# Designing a nanobody against a bacterial toxin

The target is a bacterial toxin: MLKYRLTEEAKEDLRRIYEYGYKEFGENLADEYFHSFFEAFIKIAESPLIYQSVDNIRLGYKRCPHRSDVIYYRINQDTIEIMAIIGGQDTDVWL

The starting nanobody, numbered sequentially along its chain: QVQLQESGGGTVQPGGSLKLSCSAAPEIFNDTYRIGWFRQAPGQEREFVAGISLLIGRAYYADSVKGRFTISRDNAMNAVYLQMNSVKAEDTAVYYCAAGPPSTPFRELDDYAYWGQGTQVTVSS

In silico complex, binder last:
Amino acid sequence: MLKYRLTEEAKEDLRRIYEYGYKEFGENLADEYFHSFFEAFIKIAESPLIYQSVDNIRLGYKRCPHRSDVIYYRINQDTIEIMAIIGGQDTDVWL
Amino acid sequence: QVQLQESGGGTVQPGGSLKLSCSAAPEIFNDTYRIGWFRQAPGQEREFVAGISLLIGRAYYADSVKGRFTISRDNAMNAVYLQMNSVKAEDTAVYYCAAGPPSTPFRELDDYAYWGQGTQVTVSS
């Protein structure tokens, strides 16, 4: 299993997602969704090659769908780098 | 081996103030853990006091301390503080700092992976 780390952009994405969830659904649901991302990061690190490559967007990137969002990551030597977490409708804007 | 270290305990008069500090190795304070403060009075179970998510920066408080205690983080010092204001006799306890995974419910003792040794706070006249 590789280690993973979050870029500063991905951390900001998680903050945005948490604040939205807190405002719309309350603390309990926002906390649950926040937790679920870390479970997803662990699963990516366990099997980093099984998810869709998106070289047409950014060379070397892969994507993992997670509920209403998509986790974009790359493999840098022994480390999974979580690059961004984006709502499904906003992928073109991010790139 | 990760080790949390509390400091700042002591004796304080009712209505007074005290600031507790929790420090840890940089990997804990490097943005992915939740830090919680818990306390235990003699004959009582350990109870949640306050917590902070290092990643999202959001603070959480037990009802018994809301408006009196403030939790904050100092990134430069790799420390989390518990500012205790307007202290009461019932605040007398051993205070523990704890760290857990970023998704840990703040109030759930069993989900915290790392604990400090505790620091005594005594509120007395």

All structures here are computer models, and the binding outcomes are predicted from them rather than measured.

## Step 1

What do D31S, L55Q, I56W and Y60V do to the starting nanobody?

Result: It ranks worse, so the start remains the working design. Neither version is placed reliably on the toxin, so contacts cannot explain these CDR1 and CDR2 changes.

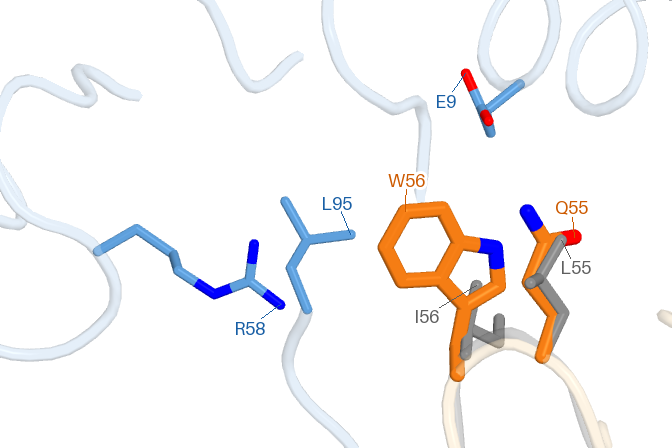
I56W and L55Q near target E9, R58 and L95 (blue), with old side chains gray, new ones orange and the old binder overlaid on the new pose. Here and below, any dashes link polar atoms that lie close in one sampled model; some don't hold up in repeat predictions, and the text doesn't count them.

## Step 2

How does the binder fare with F29I, A59T, P102I and P105R?

Result: Computed binding goes up, and this becomes the working design. A defined interface appears, with CDR3 resting I102 against target F38 and R105 against target H35. Replacing the prolines may give the loop useful freedom and reach. Binder I29 and T59 make no lasting contact, though an indirect role is possible.

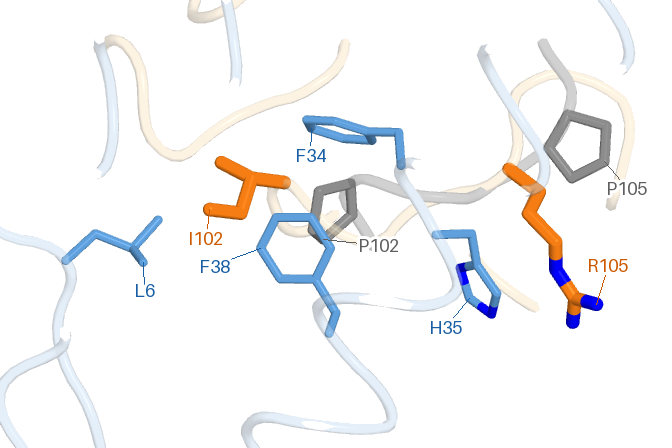
P102I and P105R beside target L6, F34, H35 and F38.

## Step 3

What happens with T32D, G57D and F106V?

Result: Predicted binding is stronger, and all three are kept. In CDR1, D32 forms a salt bridge with target K11, which binder D31 gives up. Binder positions 57 and 106 still make no steady contact. Elsewhere, binder Y60 gains packing and a hydrogen bond with target D31, while binder I56 leaves target R15. The benefit may lie in this wider rearrangement.

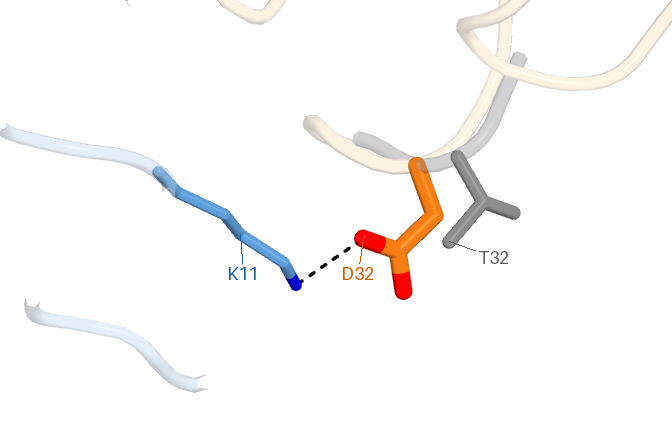
T32D beside target K11.

## Step 4

What is the effect of L55S, R58V and S103A?

Result: The variant ranks far worse and is dropped. In the working design, CDR2 sets L55 against target K11, R15 and F34, and R58 against target Y18 and Y22, while CDR3's S103 meets target H35 and F38. The smaller replacements probably cover too little surface, and the model no longer settles on a pose.

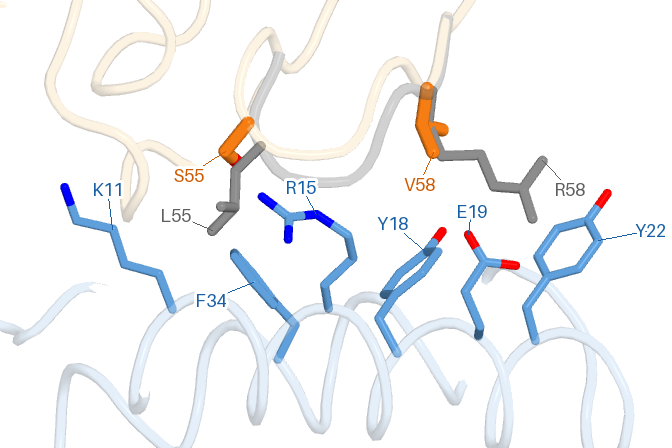
R58V and L55S overlaid on the earlier pose, near target K11, R15, Y18, Y22 and F34.

## Step 5

How do I56Y, Y60Q and R107K change the prediction?

Result: Computed binding goes down sharply, so none is kept. Binder I56 lies against target Y18 and F34, whereas tyrosine trades Y18 for target R15. Binder Q60 only grazes target E27 and D31, losing Y60's packing and hydrogen bond, and K107 loses a faint touch on target E27. The CDR2 losses seem the likelier cause.

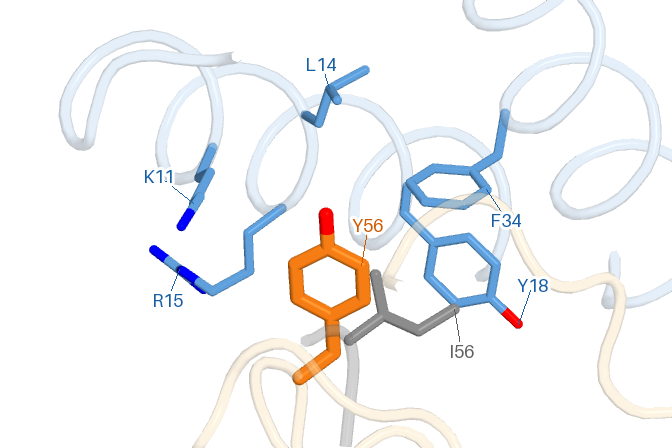
I56Y among target K11, L14, R15, Y18 and F34.

## Step 6

What about I56F, S103T and R105L?

Result: Predicted binding is greatly reduced, and the working design stays. The original residues touch target Y18, F34, H35 and F38, but the variant has no dependable placement. A rigid ring at binder position 56 may fit poorly where isoleucine sits, though that substitution is not tested alone.

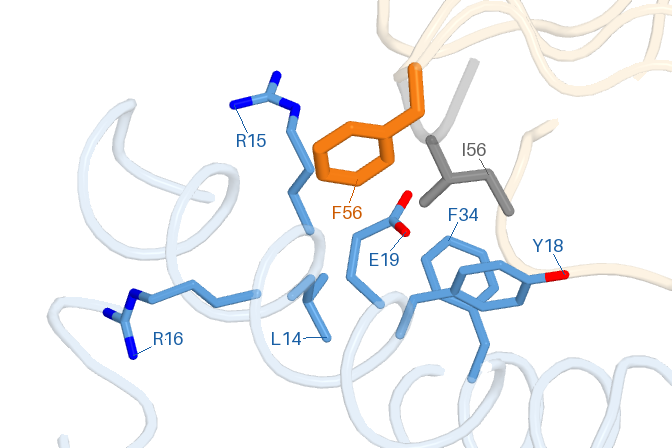
I56F overlaid on the earlier pose, near target L14, R15, Y18 and F34.

## Step 7

Where do I56L, Y60N and I102T leave the design?

Result: It ranks far worse, and the substitutions are discarded. Binder L56 still meets target Y18 and F34 and adds R15, while N60 hydrogen-bonds to target E27 instead of D31. Binder T102 stays on target F38, perhaps too polar a partner for that ring. The salt bridge to target K11 also passes from binder D32 back to D31.

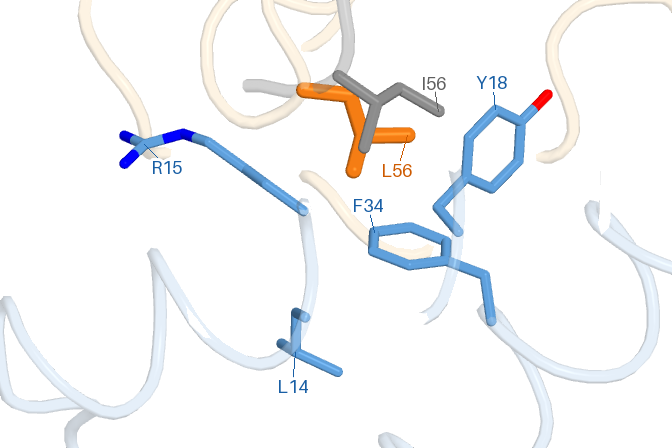
I56L beside target L14, R15, Y18 and F34.

## Step 8

What follows from L55I, R105T and D111Y?

Result: Predicted binding is much weaker, and nothing carries forward. Binder I55 retains the backbone hydrogen bond to target R15 but stops packing there, possibly because isoleucine branches closer to the backbone. In CDR3, T105 and Y111 lose touch with target H35. Binder R34 also leaves target F34, and binder Y60 leaves target E27.

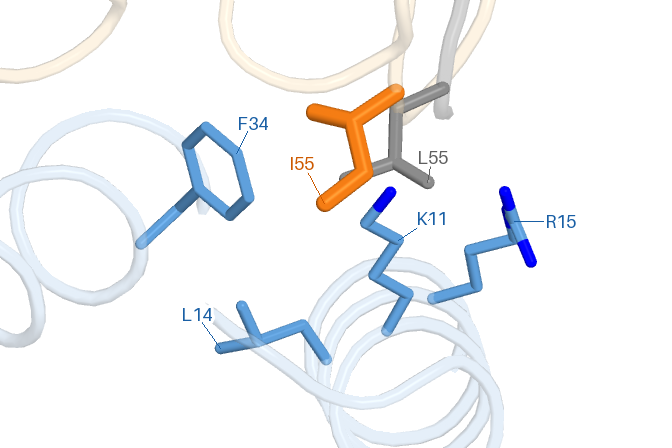
L55I beside target K11, L14, R15 and F34.

## Step 9

How does the design respond to L55Y, I56R, R58W and Y60K?

Result: Computed binding falls steeply, so the working design stands. The variant cannot be positioned with confidence. These substitutions rebuild the CDR2 face that covers target Y18, F34 and their neighbors, and bulky rings plus a charge in a hydrophobic spot plausibly spoil the fit.

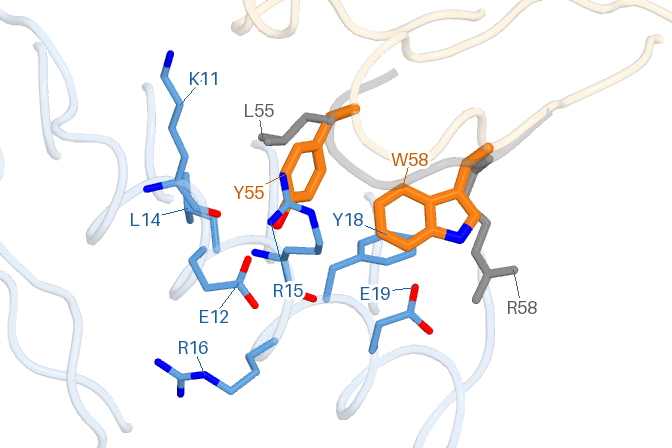
L55Y and R58W overlaid on the earlier pose, near target K11, L14, R15 and Y18.

## Step 10

What do R34S, S53N and R107G do together?

Result: Predicted binding is much stronger, giving a new working design. Shortening R34 in CDR1 removes its contact with target F34, and N53 in CDR2 now lies against that ring. Binder G107 gives up a marginal touch on target E27.

Salt bridges form from binder D31 to target K11 and from binder R105 to target E39. Binder L55 reaches target L14, although Y60 leaves target E27. Removing the long arginines may let the loops settle more closely, but no single substitution can take the credit.

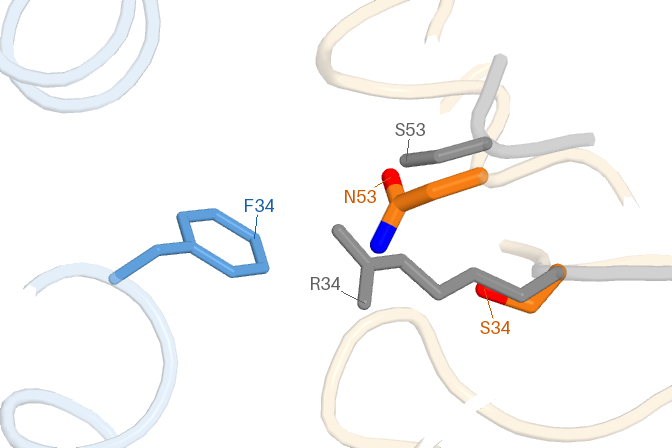
R34S and S53N beside target F34.

## Step 11

What is the outcome of R58N, I102P and D111K?

Result: Predicted binding is essentially unchanged, and the working design stays. Binder N58 hydrogen-bonds to target Y18 and E27, perhaps offsetting the loss of arginine's salt bridge to E27 and packing on target Y22. Binder P102 still covers target F38, and position 111 has no steady contact either way. Binder D31 moves away from both target K11 and the like-charged E8, and binder L55 leaves target L14.

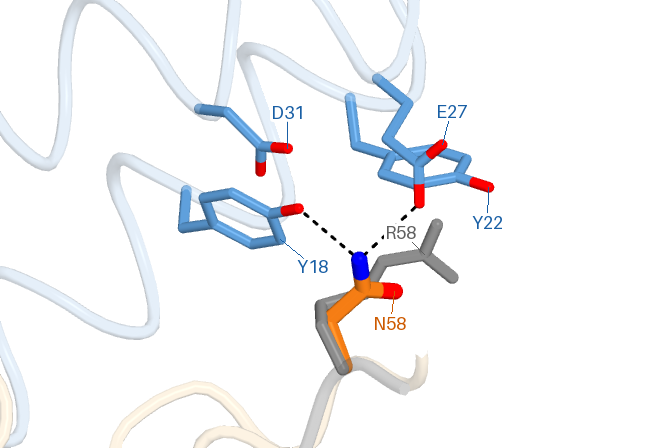
R58N beside target Y18, Y22, E27 and D31.

## Step 12

How do Y60F, S103D and R105H compare with the working design?

Result: The variant ranks worse and is set aside. Without its hydroxyl, binder position 60 cannot hydrogen-bond to target D31. Binder H105 keeps target H35 but loses the salt bridge to E39. These losses apparently outweigh a new salt bridge from binder R58 to target D31 and a backbone hydrogen bond between binder D103 and target H35.

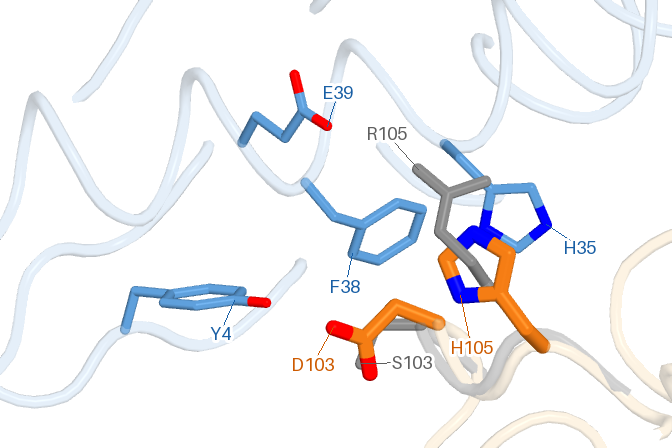
S103D and R105H beside target Y4, H35, F38 and E39.

## Step 13

What comes of N53F, R58E and R105I?

Result: Computed binding drops a long way, and none is adopted. No reliable pose emerges. Glutamate at binder position 58 would likely repel target E27, isoleucine at 105 cannot pair with target E39, and phenylalanine at 53 may crowd target F34.

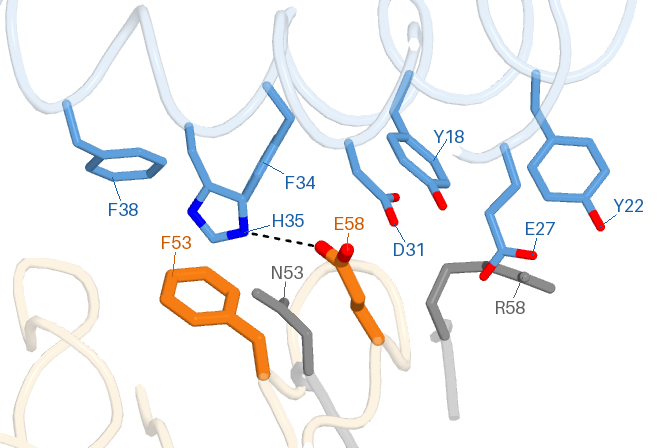
R58E and N53F near target Y18, Y22, E27, D31 and F34.

## Step 14

How does the binder fare with D31W, D32Y and I102T?

Result: It ranks far worse, so the working design holds. Binder D31 pairs with target K11 and R15, and D32 with K11, whereas the aromatic replacements make no lasting contact. This basic patch appears to favor an acidic partner. Binder T102 remains on target F38 but may share the blame, and binder L55 loses target L14.

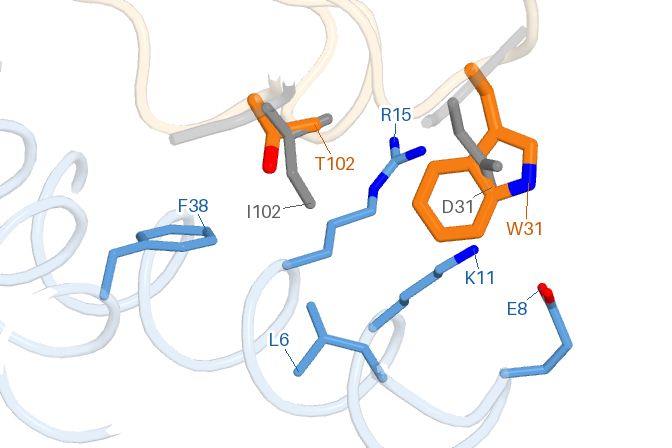
D31W and I102T near target L6, E8, K11, R15 and F38.

## Step 15

What changes with D31A, L55G and Y60W?

Result: Predicted binding is greatly reduced, and the variant is dropped. Binder L55 spans target K11, L14, R15 and F34, while glycine merely brushes R15. Binder A31 touches target K11 but cannot form salt bridges. Since binder W60 preserves the packing and hydrogen bond with target D31, the other substitutions are the likelier causes.

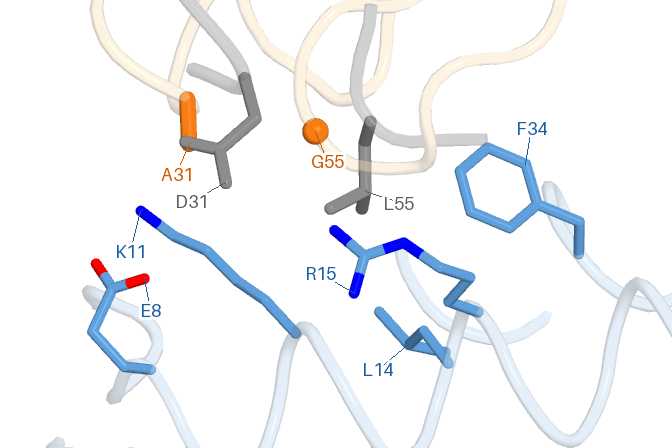
L55G and D31A beside target E8, K11, L14, R15 and F34.

## Step 16

What is the effect of I56W, Y60R and R105G?

Result: Computed binding goes far down, and the working design is retained. The variant's position is uncertain. Tryptophan may be too large for the place binder I56 fills by target Y18 and F34. The other substitutions remove the ring facing target D31 and the side chain reaching target H35 and E39.

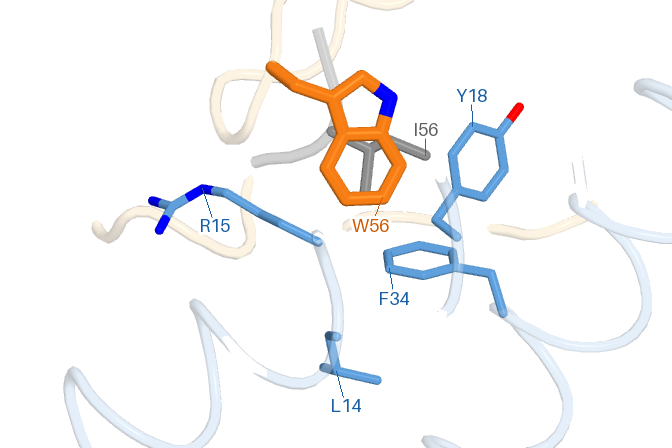
I56W overlaid on the earlier pose, near target L14, R15, Y18 and F34.

## Step 17

What about L55A, I56Y and R105Y?

Result: This combination ranks far worse and is not kept. With no trustworthy pose, any explanation is tentative. Alanine probably underfills the space by target L14 and F34, tyrosine at binder position 56 may crowd target Y18, and tyrosine at 105 offers no charge to target E39.

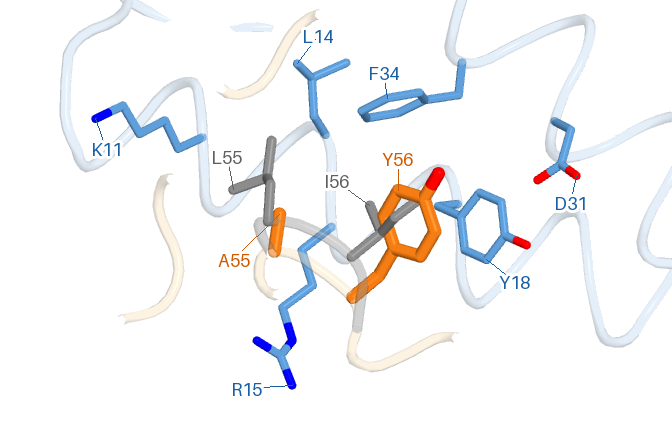
I56Y and L55A near target K11, L14, R15, Y18 and F34.

## Step 18

What happens with L55D, I56M, I102M and S103F?

Result: Predicted binding is much weaker, leaving the working design in place. The model finds no convincing arrangement. Aspartate would put a charge where binder L55 meets the hydrophobic target residues L14 and F34, and phenylalanine at 103 may crowd target F38. The methionines' effects cannot be separated out.

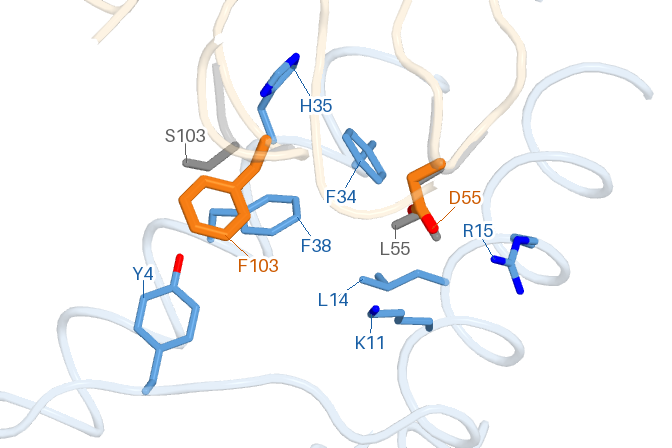
L55D and S103F overlaid on the earlier pose, near target K11, L14, R15, F34, H35 and F38.

## Which design ranks best overall?

The working design from step 10 ranks far better than the start. It carries F29I, T32D, R34S, S53N, G57D, A59T, P102I, P105R, F106V and R107G.

Its sequence is: QVQLQESGGGTVQPGGSLKLSCSAAPEIINDDYSIGWFRQAPGQEREFVAGINLLIDRTYYADSVKGRFTISRDNAMNAVYLQMNSVKAEDTAVYYCAAGPISTRVGELDDYAYWGQGTQVTVSS

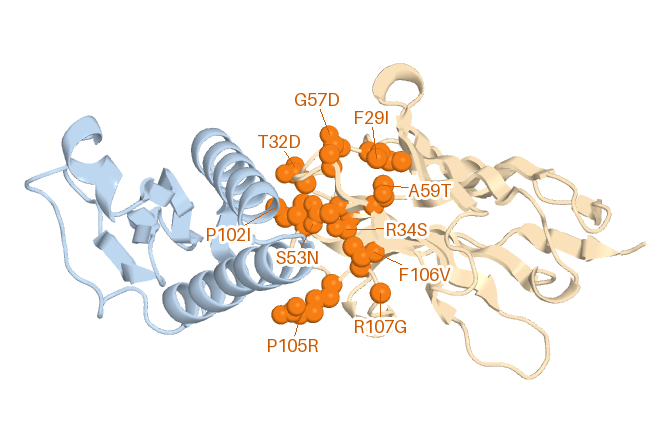
The final complex, with the target pale blue, the binder pale orange and side chains that differ from the start as orange spheres.

## What does this target want from a binder?

Substitutions always come in groups here, so individual preferences are inferred. The predictions favor a hydrophobic center, with binder L55 and I56 covering target L14, Y18 and F34. Binder N53 adjoins it, in a design with small residues at 34 and 107, while binder I102 and S103 cover target F38.

Around this center, they favor complementary polar groups: acidic binder residues at 31 and 32 for target K11 and R15, an aromatic hydrogen-bond donor at 60 for target D31, and arginine at 105 for target H35 and E39. Binder position 58 accepts arginine or asparagine facing target Y18 and E27, and the asparagine variant also tolerates proline at 102.

The predictions argue against replacing binder L55, I56 or R105, since every variant that does so ranks worse, even with swaps between leucine and isoleucine. They also suggest avoiding a negative charge at 58, large rings at 53 or 103, and removal of both CDR1 aspartates.